# Fitting an antibody to a ferredoxin surface

How can a binder cover exposed nonpolar groups while finding partners for the charges beside them? An antibody Fv faces that problem on the strands and loops of a non-heme iron oxygenase ferredoxin subunit. All structures and binding effects here come from computation rather than measurement.

Target sequence: MEPIAVAKVREIPPGHARVVVVAGRPVAVFNVDGTFYATDNTCLHRAGPIGEGFLEGDVITCPMHGWQYDVKSGQSFMNPAARLRTYRVLVEGDDVKIVP

Starting design: VH: QVQLQQSDAELVKPGASVKISCKASGYTFTKFRMHWVKQKPEQGLEWIGYISPKDGKTKYNEKFKGKATLTADKSSSTAYMQLNSLTSEDSAVYFCKMSALGYWGQGTTLTVSS VL: DIVMTQSQKFMSTSLGNRVSVTCKASQNVRKFLAWFQQKPGQSPKTLIYSASTRFSGVPDRFTGSGSGTDFTLTINNVQSEDLAEYFCQQLYRTPYTFGGGTKLEIK

In silico complex, binder last:
């Protein structure tokens, strides 16, 4: 699948996350100290919007009920068996791109 | 159950240094930043900085650069804050805090006697 | 630095009433705002994060609202144990600055 441009680098400052749309689906994008990561945006607890949450280091806290995930692996801290799908992220010039 | 146990109150002389400890339990120590906060009765709460115990990376409030040094020991799940060149302005209660959103330690009172 | 202002230093109310504590940011902090409660002689406790999300164990009579620069903590049906000082803190950009606090008195 070809990478899809979803945001400008400046729109997601370090330590922040943003919800974007990739092939019709919501994806959360995270800027962890200048490196970008991405996961499904749907929290595995009660479908809260992950990318609207609080990012601290490589931990995202869902804003609905506070489930926490490692943004690099998608691993839930609340349920070791639960894992968000992750996506490959490319930065080309000023564009953040996601491989579907 | 998350617990942050801080070291006991300190009474020190001006010019000395002190190292306050914060022992964490009930969560994966290396996965969350440890924040430090200063509280003075008339000046409220001030954020000092944080440390990422995984790799030792820190971020400081510029006001506390040179005053505070944050470290962490992964093997003992303990974070430390060293305060240098103490003056009466450093007399305060100091808190450690698990994550920006998480639990607070019980506080360590520092008294710098003149 | 982003300055957080709690214009009400003291508030007084009666049991069962509704009170609102306000917090203003000098810059847009989006929804990255937390509220803390500190009872006399105790460490602060987290009440609200992300402007409106209650921390674990916090009664639903505590609600947070707002975004951008203007934020409100609302305490419905005030109870005697709500006697405390309430602080906001922005978590958008370091240094993570606090408001000056609002002391809530009962009666």
């Amino acid at each position: 699948m070809e990478p899809i441009a979803v945001a400008k680098v400046r729109e997601i400052p370090p330590g922040h996350a943003r919800v974007v749309v990739v092939a019709g689906r919501p994806v959360a994008v995270f800027n962890v100290d200048g490196t970008f990561y991405a996961t499904d945006n749907t929290c595995l607890h009660r479908a809260g919007p992950i990318g609207e949450g609080f990012l601290e280091g490589d931990v995202i806290t869902c804003p609905m009920h506070g489930w926490q995930y490692d943004v690099k692996s998608g691993q839930s801290f609340m349920n070791p068996a639960a894992r968000l799908r992750t996506y490959r992220v490319l930065v080309e010039g000023d564009d953040v791109k996601i491989v579907p | 159950q998350v617990q942050l146990q801080q070291s006991d109150a300190e009474l020190v002389k001006p010019g000395a240094s002190v190292k306050i400890s914060c022992k964490a339990s009930g969560y994966t120590f290396t996965k969350f930043r440890m924040h430090w906060v200063k509280q003075k009765p008339e000046q409220g709460l001030e954020w000092i900085g944080y440390i990422s115990p995984k790799d030792g990376k820190t971020k400081y409030n510029e006001k506390f650069k040179g005053k505070a040094t944050l470290t962490a020991d992964k093997s003992s799940s303990t974070a430390y804050m060293q305060l240098n060149s103490l003056t009466s302005e450093d007399s305060a209660v100091y808190f450690c805090k698990m994550s920006a959103l998480g639990y607070w330690g019980q506080g360590t009172t520092l008294t710098v006697s003149s | 630095d982003i300055v957080m202002t709690q214009s009400q230093k003291f508030m007084s109310t009666s049991l069962g009433n509704r009170v609102s504590v306000t917090c203003k940011a000098s810059q847009n902090v989006r929804k990255f705002l937390a509220w803390f409660q500190q009872k006399p002689g105790q460490s602060p406790k987290t009440l609200i994060y992300s402007a409106s999300t209650r921390f674990s164990g916090v009664p639903d009579r505590f609600t947070g609202s707002g975004s951008g620069t203007d934020f409100t903590l609302t305490i419905n049906n005030v109870q005697s144990e709500d006697l405390a000082e309430y602080f906001c803190q922005q978590l958008y950009r370091t240094p993570y600055t606090f408001g000056g606090g609002t002391k809530l008195e009962i009666k």

Numbering is sequential along each chain. Antibody residues are marked heavy or light, and unmarked residues belong to the target. Each candidate is built on the running best, initially the starting design.

## Candidate 1

Is heavy K31R an improvement over the starting design? Yes, it is predicted to be, and it becomes the running best. In CDR-H1, lysine forms a salt bridge with D70 and lies against F77, while arginine keeps only F77. Meanwhile, heavy K54 gains a salt bridge with D58, so the benefit may be indirect.

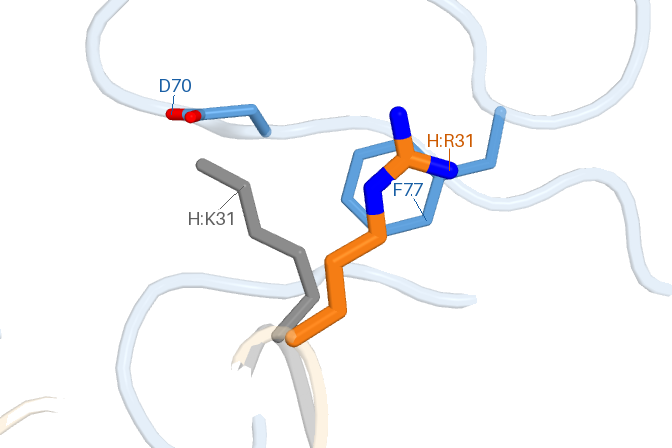
Heavy K31R near D70 and F77, with the old side chain gray, the new one orange and target residues blue. Here and below, any dashes link polar atoms that lie close in one sampled model; the description keeps to bonds found in a majority of the models.

## Candidate 2

Is heavy A100Q + L101Y beneficial, detrimental or neutral? Strongly detrimental by prediction, and it is dropped. In CDR-H3, glutamine keeps alanine's backbone hydrogen bond to E56 but loses F54. Tyrosine retains leucine's packing on F54 and T61, adding hydrogen bonds to T61 and Q68. However, heavy S99 loses its bond to E56, suggesting that the larger pair disturbs the loop.

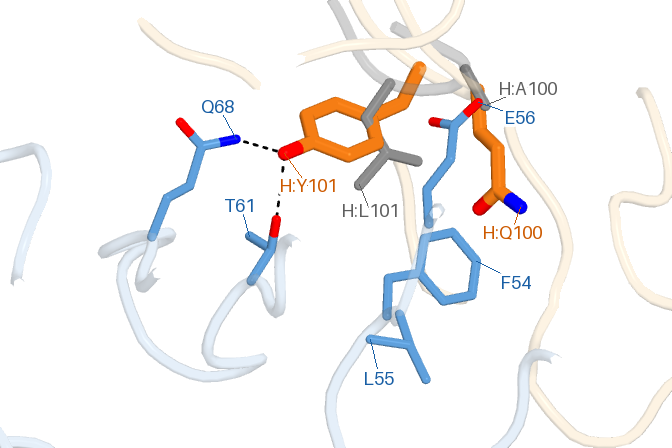
Heavy A100Q + L101Y with F54, E56, T61 and Q68.

## Candidate 3

How does light F32Q + T53G alter the interaction? It leaves predicted binding about the same and is not kept. In CDR-L1, glutamine trades phenylalanine's F54 packing for a hydrogen bond to the G53 backbone. In CDR-L2, glycine gives up threonine's packing and backbone bond with P63, though light Y49 now meets that proline. Gains and losses may cancel.

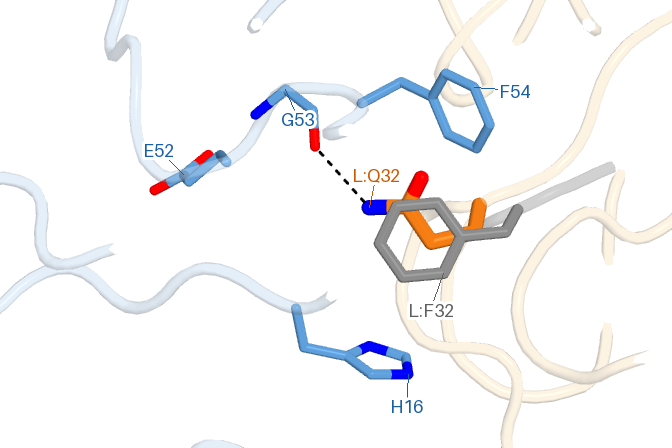
Light F32Q beside G53 and F54.

## Candidate 4

Is heavy F32Y a neutral change? No, it is computed to be beneficial and joins the running best. This CDR-H1 phenylalanine touches V59, Q68 and F77. Tyrosine concentrates on Q68, both packing against it and hydrogen-bonding to it. Giving that amide a polar partner apparently outweighs the lost nonpolar contact.

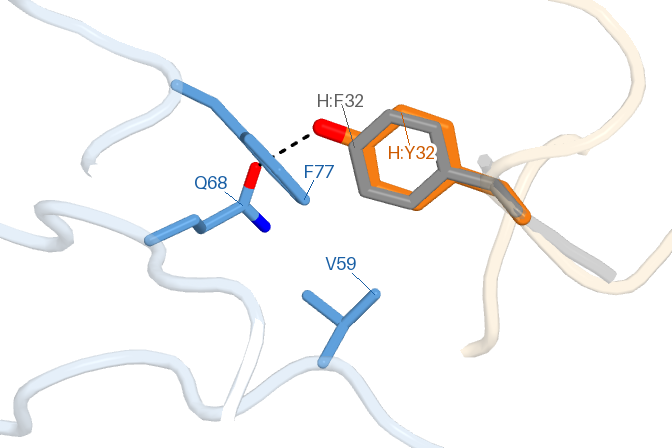
Heavy F32Y with V59, Q68 and F77.

## Candidate 5

Does light F32Q alone outperform the running best? No, they are predicted to perform alike, so phenylalanine stays. The ring rests on G53 and F54, whereas glutamine bonds to the G53 backbone and still reaches F54. An aromatic side chain seems optional here.

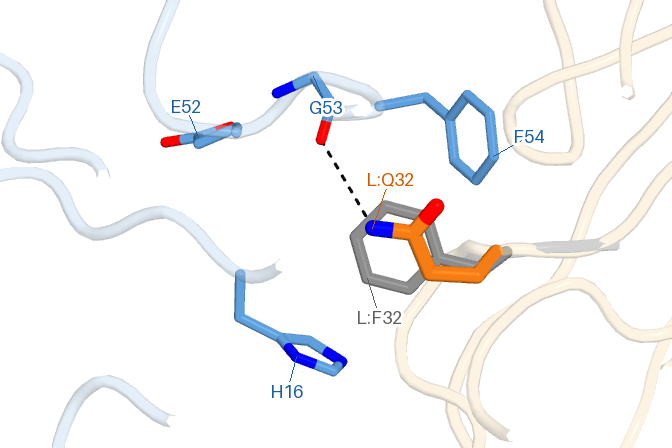
Light F32Q next to G53 and F54.

## Candidate 6

Is light L91T an improvement? No, it is a predicted step backward, and leucine remains. Both side chains reach F54 from CDR-L3, but the shorter, more polar threonine probably covers the ring less well. Light Y49 also loses contact with G66.

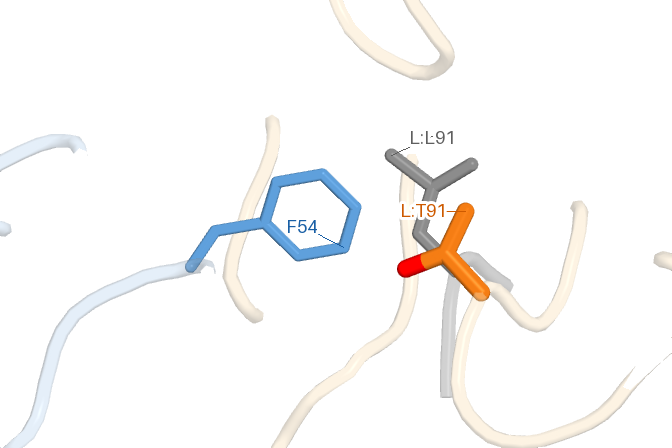
Light L91T against F54.

## Candidate 7

Does heavy S99F + light R30Y help, harm or make no difference? It harms modelled binding and is discarded. Phenylalanine replaces serine's hydrogen bond to E56 with packing on F54 and E56, while heavy A100 and L101 lose their packing. The ring may displace CDR-H3, and a new salt bridge from heavy R33 to D33 does not rescue the pair. In CDR-L1, arginine only grazes H16 and A17, and tyrosine finds no lasting partner.

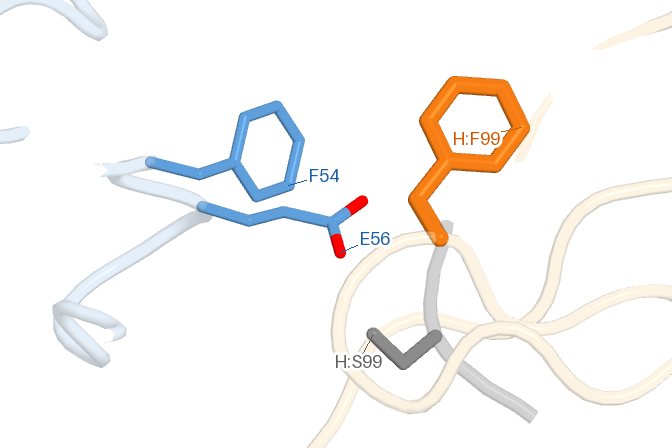
Heavy S99F with F54 and E56.

## Candidate 8

What does heavy L101A + light F32M do to the interaction? The predicted interaction is diminished, so neither is kept. Alanine loses leucine's hold on T61 and scarcely reaches F54, while methionine leaves G53 and F54 for H16. Heavy A100 loses F54 too. Although light Y49 picks up that ring, poorer coverage of it is a plausible cause.

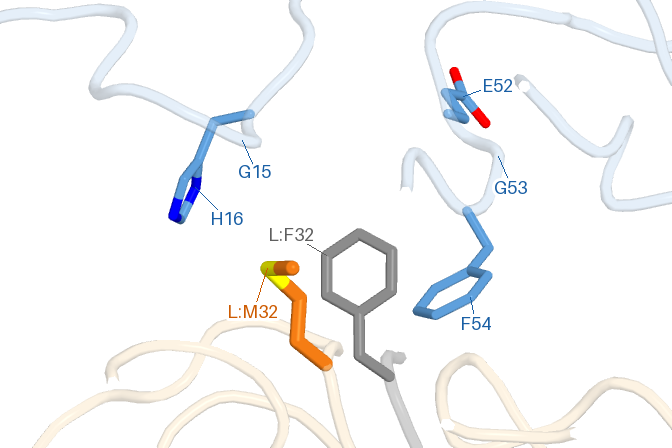
Light F32M among H16, G53 and F54.

## Candidate 9

Is heavy L101I + light R93N neutral for binding? No, the pair is predicted to be beneficial, and both enter the running best. Isoleucine preserves leucine's packing on F54 and T61. In CDR-L3, arginine has no steady partner, whereas asparagine hydrogen-bonds to H16. Either that bond or isoleucine's branching could explain the gain.

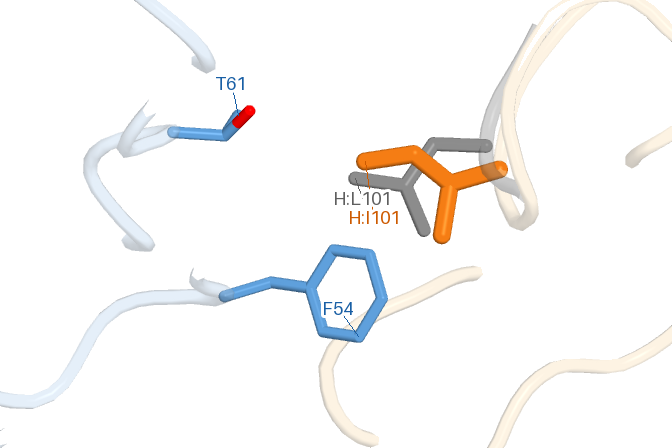
Heavy L101I against F54 and T61.

## Candidate 10

Does light F32W + Y92E outperform the running best? No, their computed binding is similar, and the pair is set aside. Tryptophan adds G53 to phenylalanine's F54 contact. Glutamate loses tyrosine's packing and backbone hydrogen bond with H16, and light N93 loses its bond too. Light R30 now packs against H16 and bonds to it, perhaps compensating.

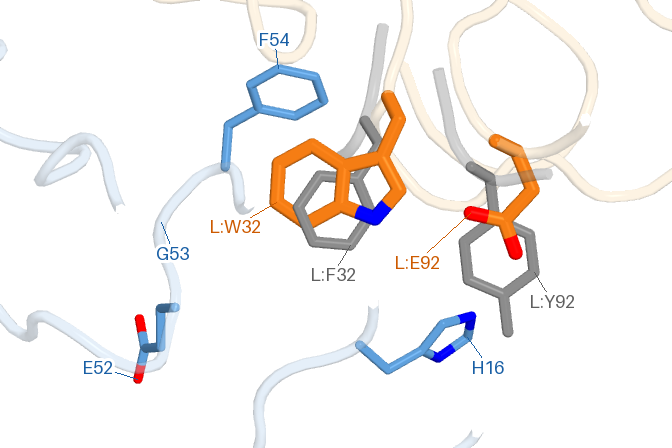
Light F32W + Y92E with H16, G53 and F54.

## Candidate 11

Is heavy S99N + light L91Y an improvement? No, it is predicted to be a large step backward and is dropped. Asparagine fails to reproduce serine's hydrogen bond to E56. Tyrosine meets F54 as leucine does, but heavy I101 loses F54 and T61, and light Y49 loses T61. Extra bulk from either substitution may unseat these neighbors.

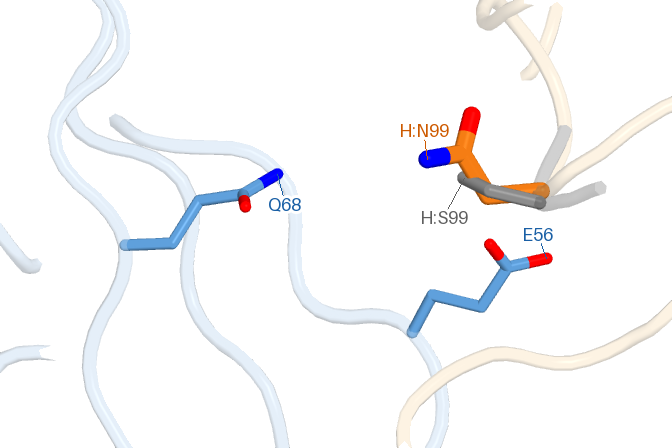
Heavy S99N near E56 and Q68.

## Candidate 12

Is heavy R33Y + light T53A beneficial, detrimental or neutral? Severely detrimental in the model, so the running best stands. In CDR-H1, tyrosine keeps arginine's E56 packing, reaches G57 and V59, and hydrogen-bonds to D58. Alanine gives up threonine's bond to the P63 backbone and most of the packing there. The added contacts do not explain the decline, but removing a positive charge near acidic E56 and D58 might.

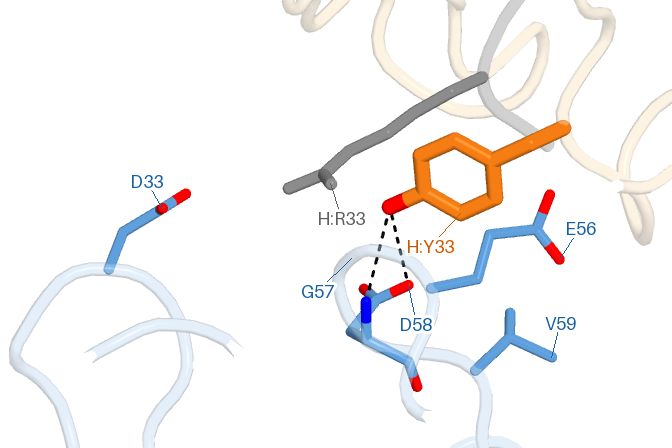
Heavy R33Y with D33, E56, G57, D58 and V59.

## Candidate 13

How does heavy H35N + light Y92H affect the interaction? It weakens predicted binding and is not adopted. Histidine at light 92 preserves tyrosine's packing and backbone bond with H16. In CDR-H1, the shorter asparagine loses histidine's hydrogen bond to E56. That loss is the likelier cause, though the pairing leaves it unproven.

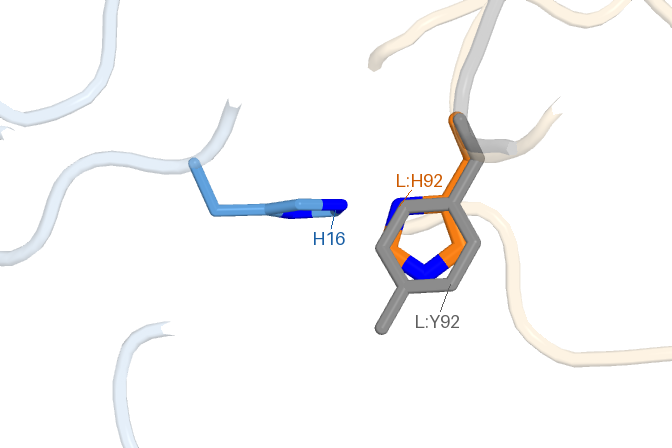
Light Y92H beside H16.

## Candidate 14

Is light Y49V a neutral change? No, it is computed to be detrimental, and tyrosine stays. This framework residue rests on T61, which valine seems too short to reach. Light N93 also loses its H16 bond, and heavy K54 sits near the like-charged K72, hinting at a wider shift.

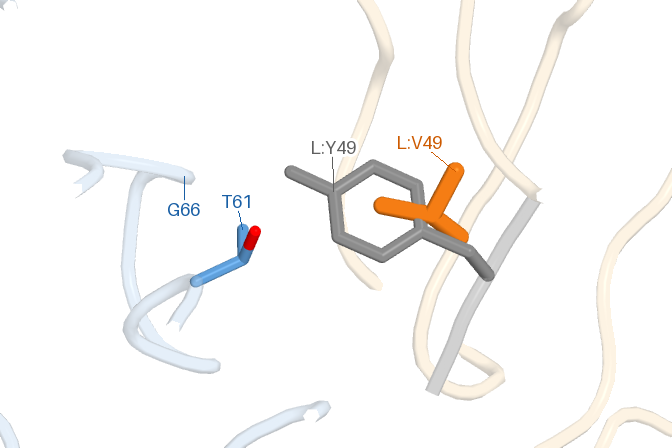
Light Y49V with T61 and G66.

## Candidate 15

Does light T53F outperform the running best? No, it is predicted to underperform and is discarded. Phenylalanine lies against P63 and M64 but cannot make threonine's hydrogen bond to the P63 backbone, and light N93 again loses its H16 bond. Since candidate 3 tolerates glycine here, bulk may matter more than the missing hydroxyl.

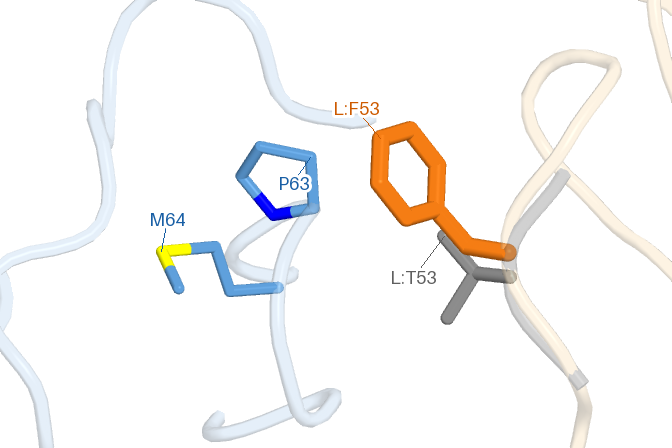
Light T53F against P63 and M64.

## Candidate 16

Is light L33V + T53A an improvement? No, it is predicted to be on par and is not kept. Neither leucine nor valine at this CDR-L1 position has steady target contact. Alanine loses threonine's hydrogen bond and only brushes P63. This tolerance points to heavy R33Y as the main liability in candidate 12.

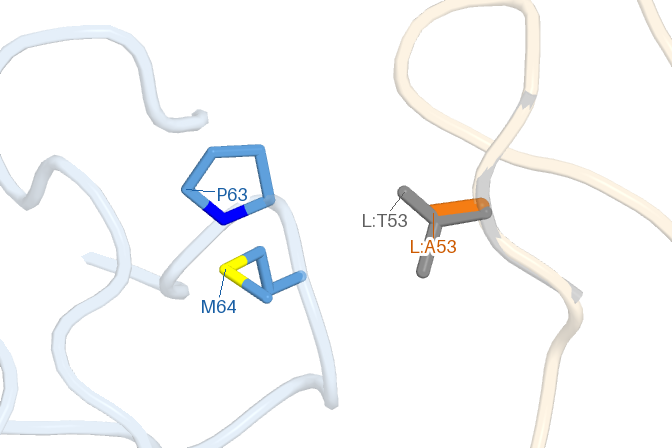
Light T53A near P63 and M64.

## Candidate 17

Does light R30K help, harm or make no difference? It makes little predicted difference, so arginine remains. Arginine sits near the like-charged R18, while lysine has no persistent contact. Any repulsion relieved is apparently minor.

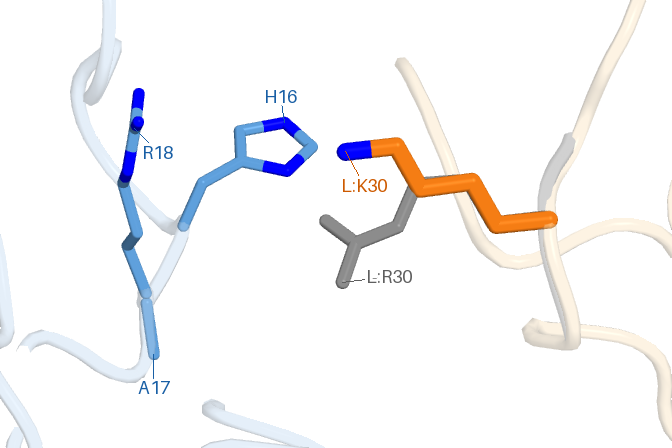
Light R30K with H16, A17 and R18.

## What the target wants

The overall best is candidate 9, carrying heavy K31R + F32Y + L101I and light R93N. Its interface is modelled with confidence, and its predicted binding is far better than the starting design's.

Final design: VH: QVQLQQSDAELVKPGASVKISCKASGYTFTRYRMHWVKQKPEQGLEWIGYISPKDGKTKYNEKFKGKATLTADKSSSTAYMQLNSLTSEDSAVYFCKMSAIGYWGQGTTLTVSS VL: DIVMTQSQKFMSTSLGNRVSVTCKASQNVRKFLAWFQQKPGQSPKTLIYSASTRFSGVPDRFTGSGSGTDFTLTINNVQSEDLAEYFCQQLYNTPYTFGGGTKLEIK

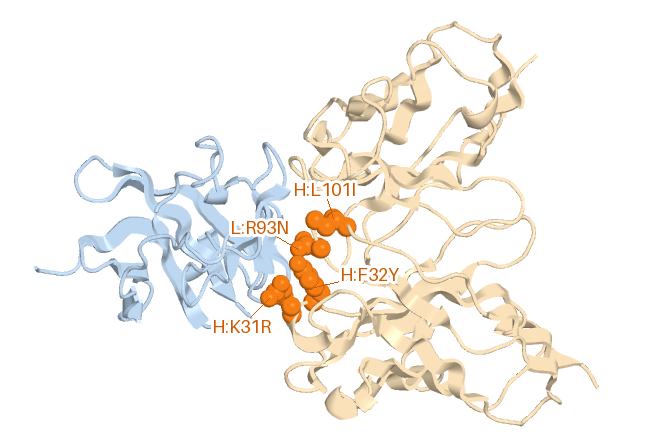
The final complex, with the target pale blue, the binder pale orange and side chains that differ from the start as orange spheres.

The predictions favor an interface centered on F54 and E56. F54 suits compact nonpolar side chains: heavy A100, heavy I101 and light L91. E56 suits hydrogen bonds from heavy H35, heavy S99 and the heavy A100 backbone, with positive heavy R33 alongside, though the evidence here comes from paired substitutions.

Around this center, the predictions favor tyrosine at heavy 32 for Q68, arginine at heavy 31 beside F77, and a long aromatic side chain at light 49 for T61. Heavy K54 pairs with D58, while light Y92 and N93 engage H16. Light 30 and 32 allow some variety, and light 53 appears to accept small residues.

The changes to avoid, by these predictions, are enlarging heavy 99 to 101, thinning the nonpolar cover on F54, removing the partners of E56, shortening light 49 and placing a bulky ring at light 53.